User: How can a binder grip a helical surface where alanines, valines and isoleucines lie among lysines and glutamates? It has to cover the nonpolar groups while leaving the charges either paired or in water. The target is a DUF4189 domain-containing protein from Hyphomicrobium sp., and the design is a 64-residue minibinder.

Target: MGHAQSLLPAKEAGARYGQALGAIEICIGSKLTAKAEELKSTYSDSNAETFTTEAAKVFQAWAAVKNCNRAKDPNQCKIIMDKSCTAAFAEIGPTGTAYPGLLEPPQNERDPASQSP

Starting binder: NLSEEEIQEIIEKILFILWKIIQKRVANGEVSEEEGDVLFMRSFISAVKDFMDEVEEERKKKKQ

In silico complex, binder last:
């Protein structure tokens, strides 16, 4: 099958872009890719407005995850943040199932054999 | 009529409520841990979008 899916509806693409913007705020060392920036520039006119509106709403939800840590249960917030980051990479990371290649992982100091001190 | 601070507080409450709901489904075996993580984020984002749509609608009614 060809890659006709590379042109998502503006709302879905906006949601994925907002997810990427949110993820780089939580996933330390991750970065947007050139593919993410190209995705943003794909949409014009009313589709650009739909894209931007959806991206902002999704980003706002991610901002709430980032700012969770002052609440009743700061350990729970850290778990939520970590799992949110994992979920983002599962969907939009290099092998993401929804739209691969929007997030670049941190330079790898985290191989499985090497542990943090 | 809600302030930005009140909006953020409500979103934070939605976050914890949905987290607990999804974690119960994971614990009950209805979804895997990995599926639960994605379901949580999708459900949370959807709830925030719905809430923000209601906030916007309320503001329009007060202006008109």
């Amino acid at each position: 099958m060809g890659h006709a899916q590379s042109l998502l509806p503006a709302k879905e693409a906006g949601a994925r872009y907002g997810q990427a913007l949110g993820a780089i705020e939580i996933c330390i060392g991750s970065k947007l890719t050139a593919k993410a920036e190209e995705l943003k520039s794909t949409y014009s006119d009313s589709n650009a407005e739909t894209f931007t509106t959806e991206a902002a709403k999704v980003f706002q939800a991610w901002a709430a995850v980032k700012n969770c840590n002052r609440a009743k249960d700061p350990n729970q917030c850290k778990i939520i943040m970590d799992k949110s980051c994992t979920a983002a990479f599962a969907e939009i990371g290099p092998t993401g199932t929804a739209y691969p290649g929007l997030l670049e992982p941190p330079q790898n100091e985290r191989d499985p054999a090497s542990q943090s001190p | 009529n809600l302030s930005e601070e009140e909006i953020q507080e409500i979103i934070e409450k939605i976050l914890f409520i949905l987290w607990k709901i999804i974690q119960k489904r994971v614990a009950n075996g209805e979804v895997s841990e990995e599926e639960g993580d994605v379901l949580f984020m999708r459900s949370f984002i959807s709830a925030v979008k719905d809430f923000m749509d209601e906030v916007e609608e309320e503001r329009k009614k007060k202006k008109q």

Model: Every structure and binding outcome discussed here is computed, not measured. The starting binder uses two helices. On the first, F16 and W19 gather around target I80. On the second, M41, F44, I45 and V48 cover the stretch from target V58 to V65, flanked by salt bridges. Each candidate is compared with the reference, the best design so far.

User: What does the mutation M41->K do?

Model: It is predicted to destabilize the complex severely. Binder M41 lies against target W62, V65 and S84, whereas the lysine variant has no reliable placement. Burying a charge in that largely nonpolar spot is the likely cost.

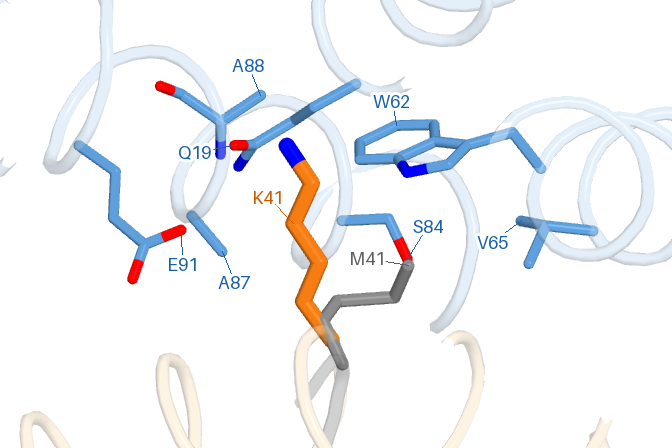
M41->K overlaid on the reference pose near target W62, V65 and S84, with the old side chain gray, the new one orange and target residues blue. These views use one predicted model apiece and draw its polar contacts as dashes; the text counts only contacts that most of the models share.

User: What about L15->H + R42->L?

Model: This candidate is far less likely to bind, by the model. In the reference, binder L15 touches target C68, and binder R42 pairs with target E91 despite the nearby positive target R16. No trustworthy arrangement emerges afterward, so added polarity and a lost salt bridge are both suspects.

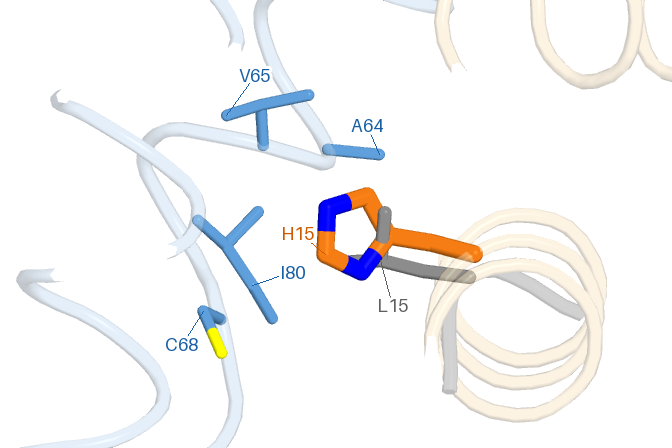
L15->H beside target A64, V65, C68 and I80.

User: And I11->T + L15->F + F16->L + I45->W?

Model: Together they are expected to hurt badly. The original side chains meet target Q60, C68, the patch around I80, and V58 with W62, respectively. The variant finds no clear seat. Tryptophan may crowd the space that isoleucine fills, but its effect is not isolated.

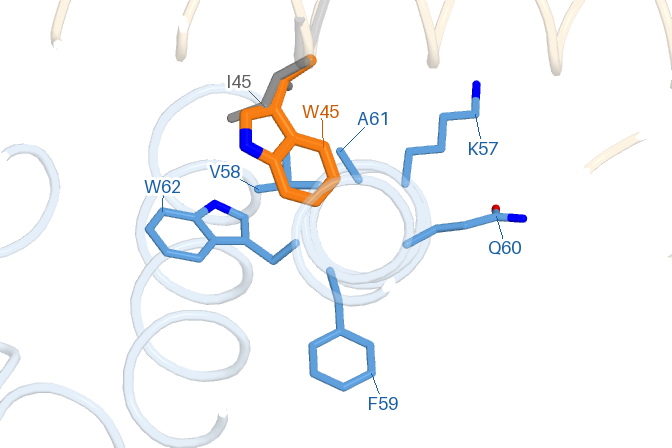
I45->W overlaid on the reference pose near target V58, A61 and W62.

User: How does Q8->N + L15->R + E33->N + V38->I fare?

Model: Strong destabilization is predicted, with no dependable bound structure. Binder Q8 and E33 only graze the target, and binder V38, next to target A87 and E91, changes conservatively. That makes the charge replacing leucine beside target C68 a plausible cause.

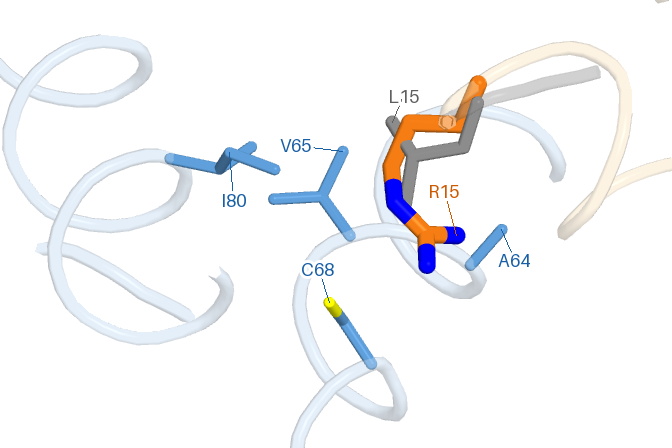
L15->R overlaid on the reference pose near target V65, C68 and I80.

User: What happens with E12->W + I17->R?

Model: The pair is predicted to stabilize the complex greatly, and this candidate becomes the reference. Binder E12 hardly reaches target R70, but W12 spreads across target A64, N67, R70 and A71 and hydrogen-bonds to the A64 backbone. Tryptophan offers both a broad face and an NH donor, which seems to suit a helix whose small alanines leave the backbone accessible. Binder position 17 makes no lasting contact either way, so W12 is the likelier contributor, though it is not tested alone.

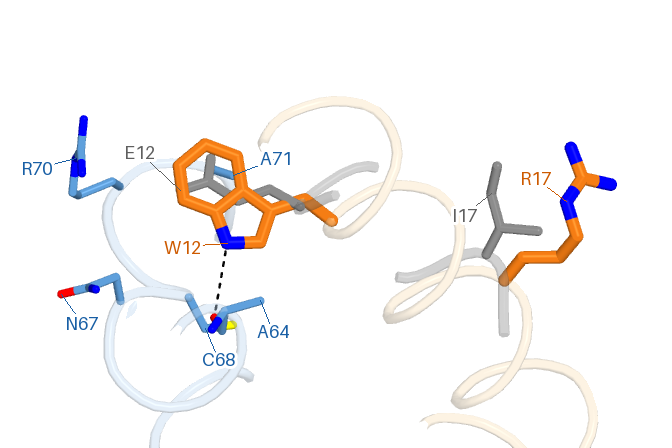
E12->W + I17->R, shown with target A64, N67, R70 and A71.

User: What about L15->N + D37->A + R42->M + V48->G?

Model: By the model, binding becomes much less likely. The mutations remove nonpolar side chains from target V65 and A61 and charged partners from target K83 and E91, and the binder's placement becomes uncertain. Glycine may also loosen the second helix.

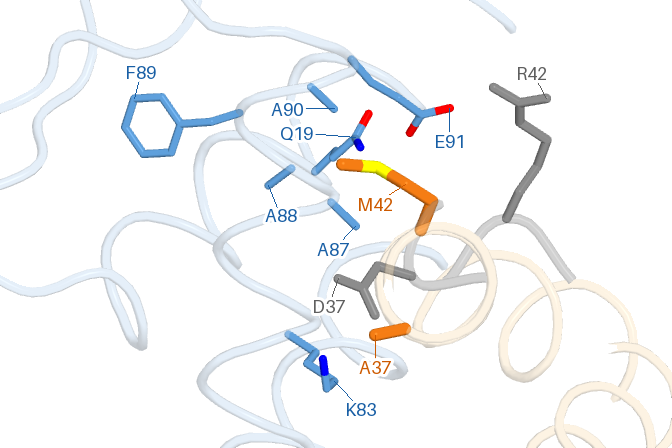
D37->A + R42->M overlaid on the reference pose near target K83, A87 and E91.

User: And W12->Y + F16->M + K24->E + M41->L?

Model: These are expected to hurt a great deal. Binder Y12 shifts to target C68 and N69, exchanging the backbone hydrogen bond for one to target D73. Binder M16 keeps target I80 and meets D73 but leaves C68, A71 and K72. Binder L41 holds target A87 without W62 or S84, while binder position 24 stays off the interface. Several close fits seem to be disturbed at once.

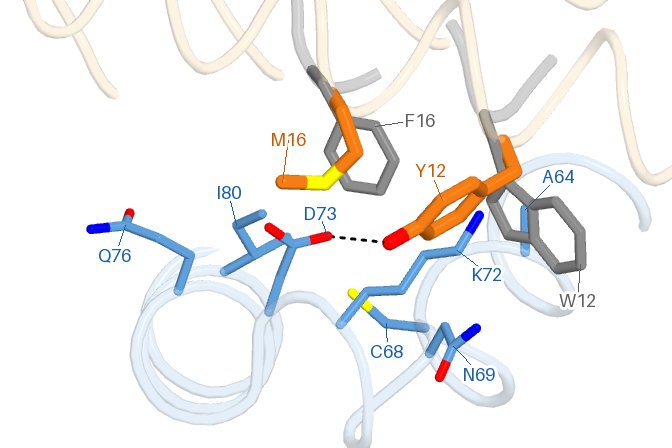
W12->Y + F16->M near target A64, C68, N69, D73 and I80.

User: What does L15->M + F16->L do?

Model: It is predicted to destabilize the complex substantially. Binder M15 adds target C68 and I80 to its V65 contact, but binder L16 only skims target A71, Q76 and I80, and binder W12 loses target A71. Leucine probably cannot fill the space of the phenylalanine ring.

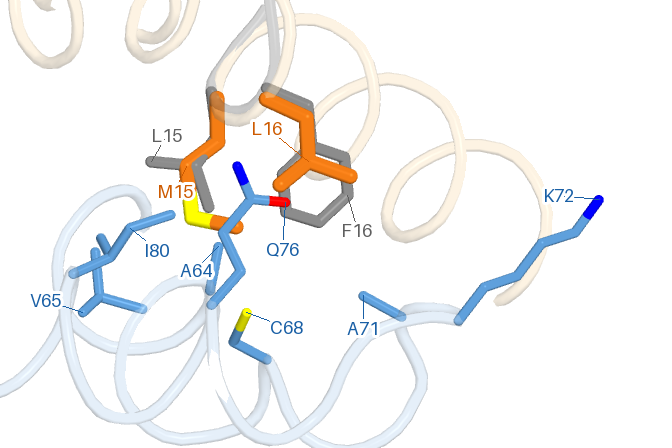
L15->M + F16->L near target V65, C68, A71 and I80.

User: How about W19->F?

Model: It is expected to help, and is carried into the reference. Binder F19 keeps target I79, I80 and K83 and adds Q76. Elsewhere, binder Q23 reaches target K83 and binder M41 regains target V65. The smaller ring may let the helices settle more comfortably.

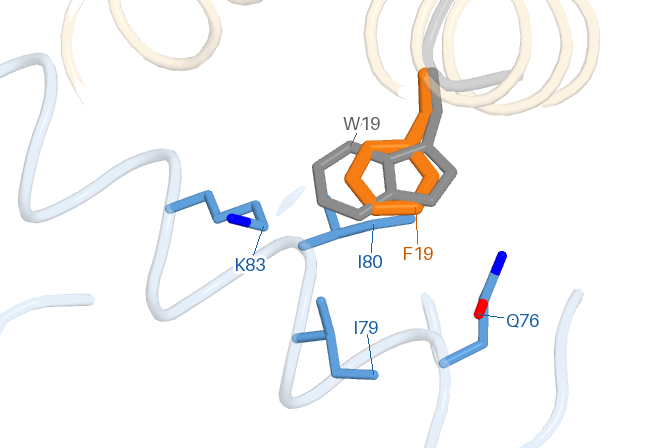
W19->F beside target Q76, I79, I80 and K83.

User: And I7->W + F16->Y + E33->V + E34->D?

Model: The model makes this candidate far less likely to bind, and cannot place it reliably. In the reference, binder I7 brushes target Q60, binder E33 pairs with target K83, and binder E34 touches target A90. Disturbing these could matter, as could pushing a tyrosine hydroxyl into the patch around target C68 and I80.

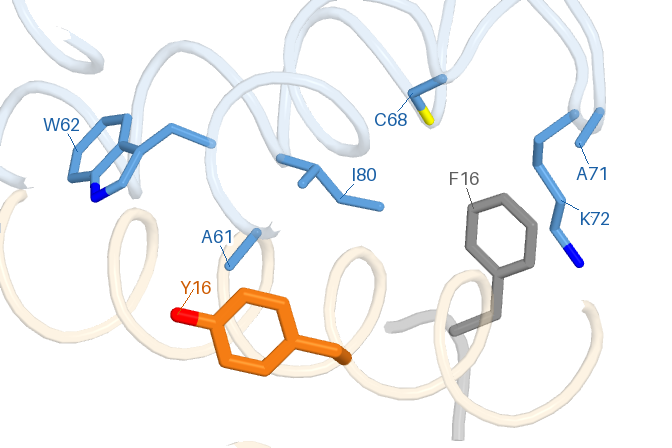
F16->Y overlaid on the reference pose near target C68, A71, K72 and I80.

User: What about L18->E + S32->G + D37->A + K49->V?

Model: This set is predicted to stabilize the complex, and all four mutations enter the reference. Binder A37 gives up the salt bridge to target K83 but rests against K83 and T86. Binder V49 trades a salt bridge with target E54 for contact with target K57. Binder positions 18 and 32, the latter in the loop, have no persistent target contact before or after. Exposed salt bridges often contribute little, so nonpolar contact with the lysines' carbon chains may compensate, though no single mutation can take the credit.

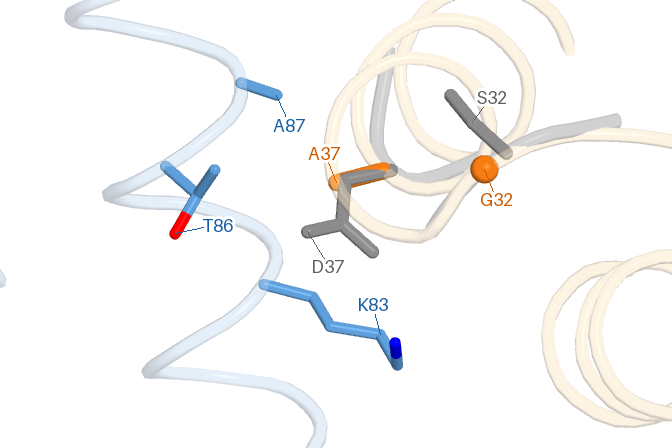
D37->A + S32->G, shown with target K83, T86 and A87.

User: How does F19->V + F40->W + F44->Y + D53->L fare?

Model: It is expected to hurt considerably. Binder V19 keeps target I80 but loses I79 and K83, and binder L53 cannot form the salt bridge to target K57. Binder W40 exchanges target K83 for S84, and binder Y44 gains a hydrogen bond to the target A61 backbone, apparently too little to offset the losses.

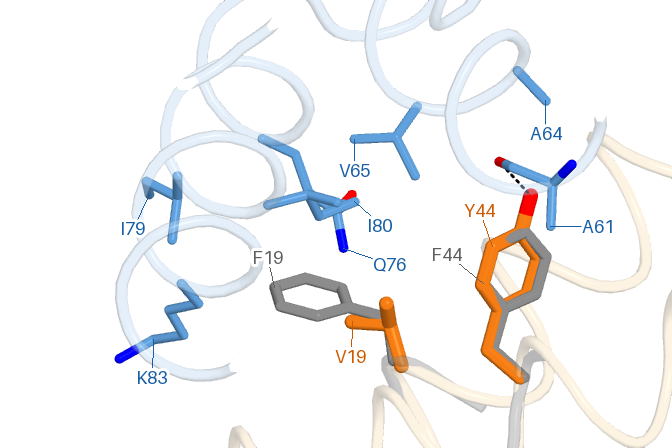
F44->Y + F19->V near target A61, V65, I79, I80 and K83.

User: And F16->W + V49->R?

Model: Predicted stability is about unchanged, so the reference stays. Binder W16 retains target K72 and I80, swapping C68 and A71 for Q76. Binder R49 leaves target K57 to touch V58 and form salt bridges with target E12 and E54. Both mutations may be tolerated, or their effects may cancel.

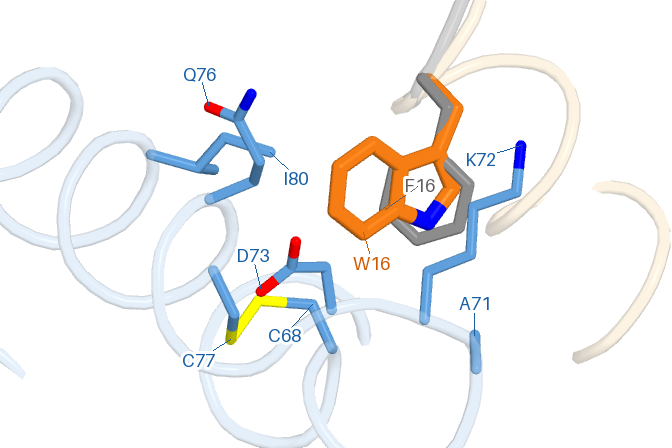
F16->W near target C68, A71, K72, Q76 and I80.

User: What does A37->L + F40->Q do?

Model: Binding is less likely, by the model. Binder L37 still meets target K83 and T86, but binder Q40 loses the hold that phenylalanine has on target I80 and K83. Binder F19 and E34 also shed contacts. The missing ring is the more obvious explanation.

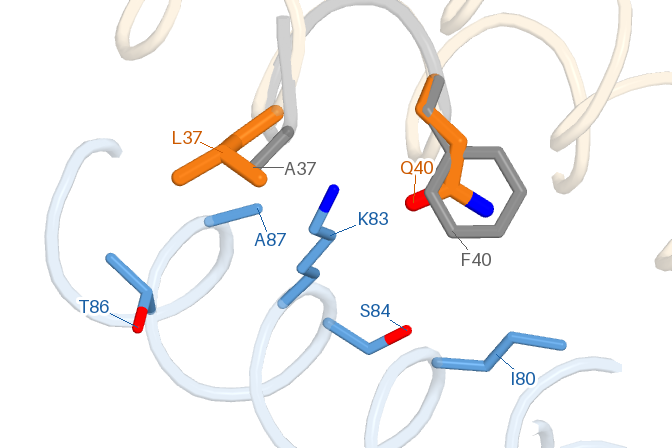
A37->L + F40->Q near target I80, K83 and T86.

User: How about V48->M?

Model: It is predicted to destabilize the complex. Binder M48 keeps target A61 and adds Q60, but the first helix rearranges its contacts, gaining some while binder I11, F16 and F19 lose target A64, C68 and K83, respectively. The longer side chain may nudge the binder out of its fit.

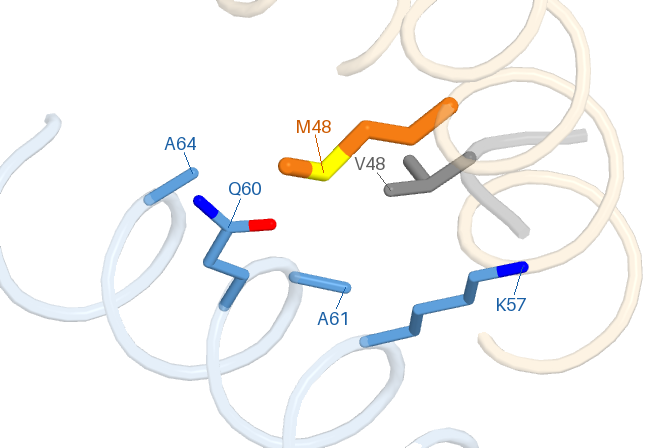
V48->M beside target K57, Q60, A61 and A64.

User: And L15->M + A37->G + V38->Y + F40->T?

Model: This combination is expected to hurt sharply. Binder M15 adds target C68, but binder G37 and Y38 make only glancing contact with target A87 and E91, respectively, and binder T40 leaves target I80 and K83. The salt bridge from binder R42 to target E91 also goes, suggesting that this end of the second helix loosens.

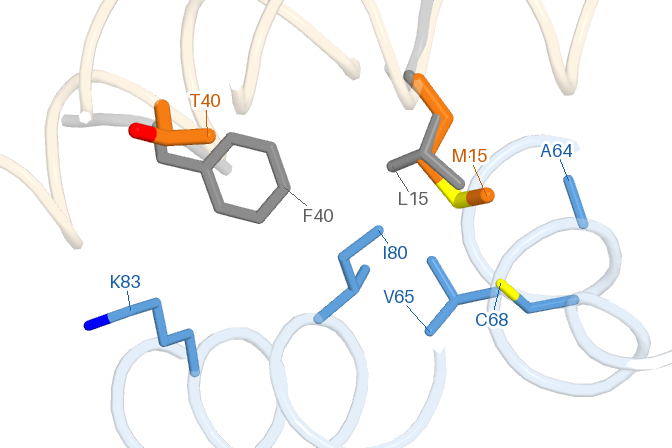
L15->M + F40->T near target V65, C68, I80 and K83.

User: What happens with M52->L + E56->P?

Model: The candidate is about as likely to bind as the reference, by the model, and is not kept. Binder L52 retains target K57 and adds Q60, while binder P56 drops a salt bridge to target K57. Proline usually disrupts helices, but may be tolerated at this edge of the interface.

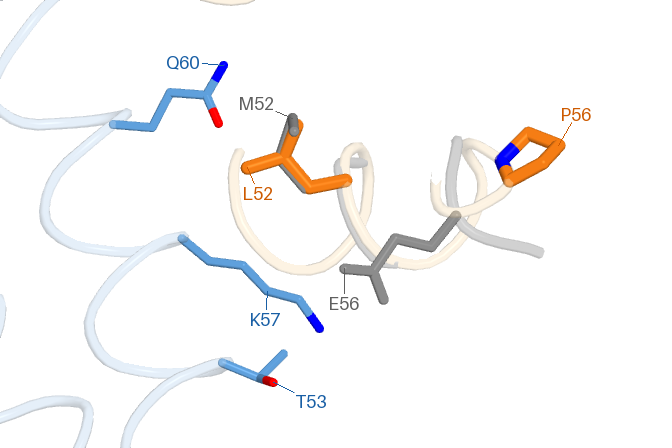
M52->L + E56->P near target T53, K57 and Q60.

User: What about F16->M + M41->D?

Model: The pair is expected to hurt. Binder M16 only brushes target Q76 and I80. Binder D41 hydrogen-bonds to target Q19 but leaves W62 and S84 and sits near the negative target E91. Binder W12 also loses its backbone hydrogen bond. Poorer nonpolar coverage and charge repulsion could both contribute.

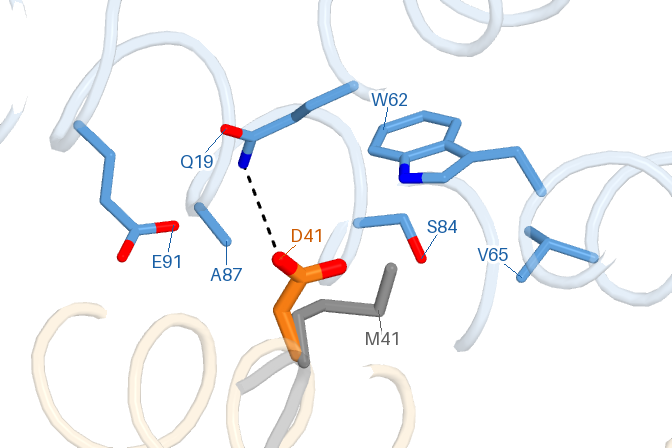
M41->D near target Q19, W62, S84, A87 and E91.

User: And A37->K + R42->N + I45->L + D53->L?

Model: A large destabilization is predicted, and no convincing bound arrangement remains. Target E91 and K57 lose salt-bridge partners, a lysine is introduced beside target K83, and the side chain facing target V58 and W62 changes shape. The contacts cannot say which matters most.

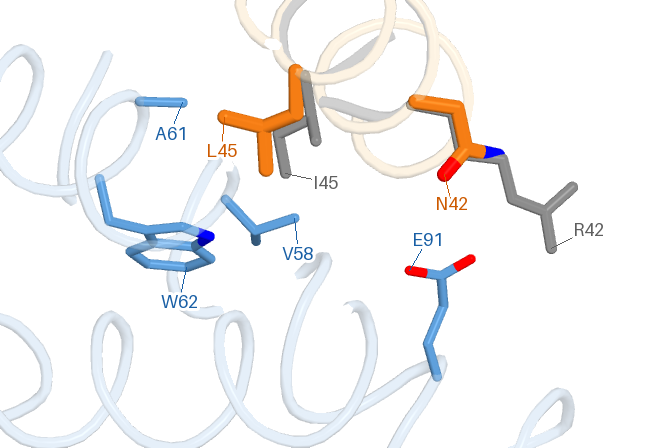
I45->L + R42->N overlaid on the reference pose near target V58, W62 and E91.

User: Which design comes out best overall?

Model: The one carrying E12->W + I17->R + L18->E + W19->F + S32->G + D37->A + K49->V. By the model, it is far more likely to bind than the start, and its interface is predicted with confidence.

Final binder: NLSEEEIQEIIWKILFREFKIIQKRVANGEVGEEEGAVLFMRSFISAVVDFMDEVEEERKKKKQ

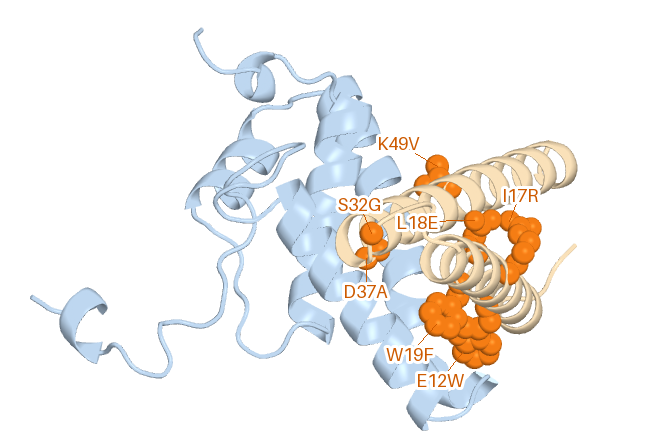
The final complex, with the target pale blue, the binder pale orange and side chains that differ from the start as orange spheres.

User: So what does this target want from a binder?

Model: On the first helix, the predictions favor aromatic rings: binder W12 against target A64 and its backbone, binder F16 between target C68 and I80, and binder F19 by target I79 and K83. Phenylalanine over tryptophan at 19 is the only gain isolated by a single mutation. Tryptophan may be acceptable at 16, whereas candidates with leucine, methionine or tyrosine there all fare worse, as do those replacing binder L15, always alongside other mutations.

On the second helix, they favor well-fitted nonpolar side chains: binder F40 on target I80, binder M41 and I45 around target W62, and binder F44 and a compact V48 over target A61. Binder R42 and D53 supply salt bridges to target E91 and K57, while those from binder positions 37, 49 and 56 appear dispensable.

The predictions argue against charge at binder position 41 and a longer side chain at 48, and, less directly, against polar residues at 15 or 40.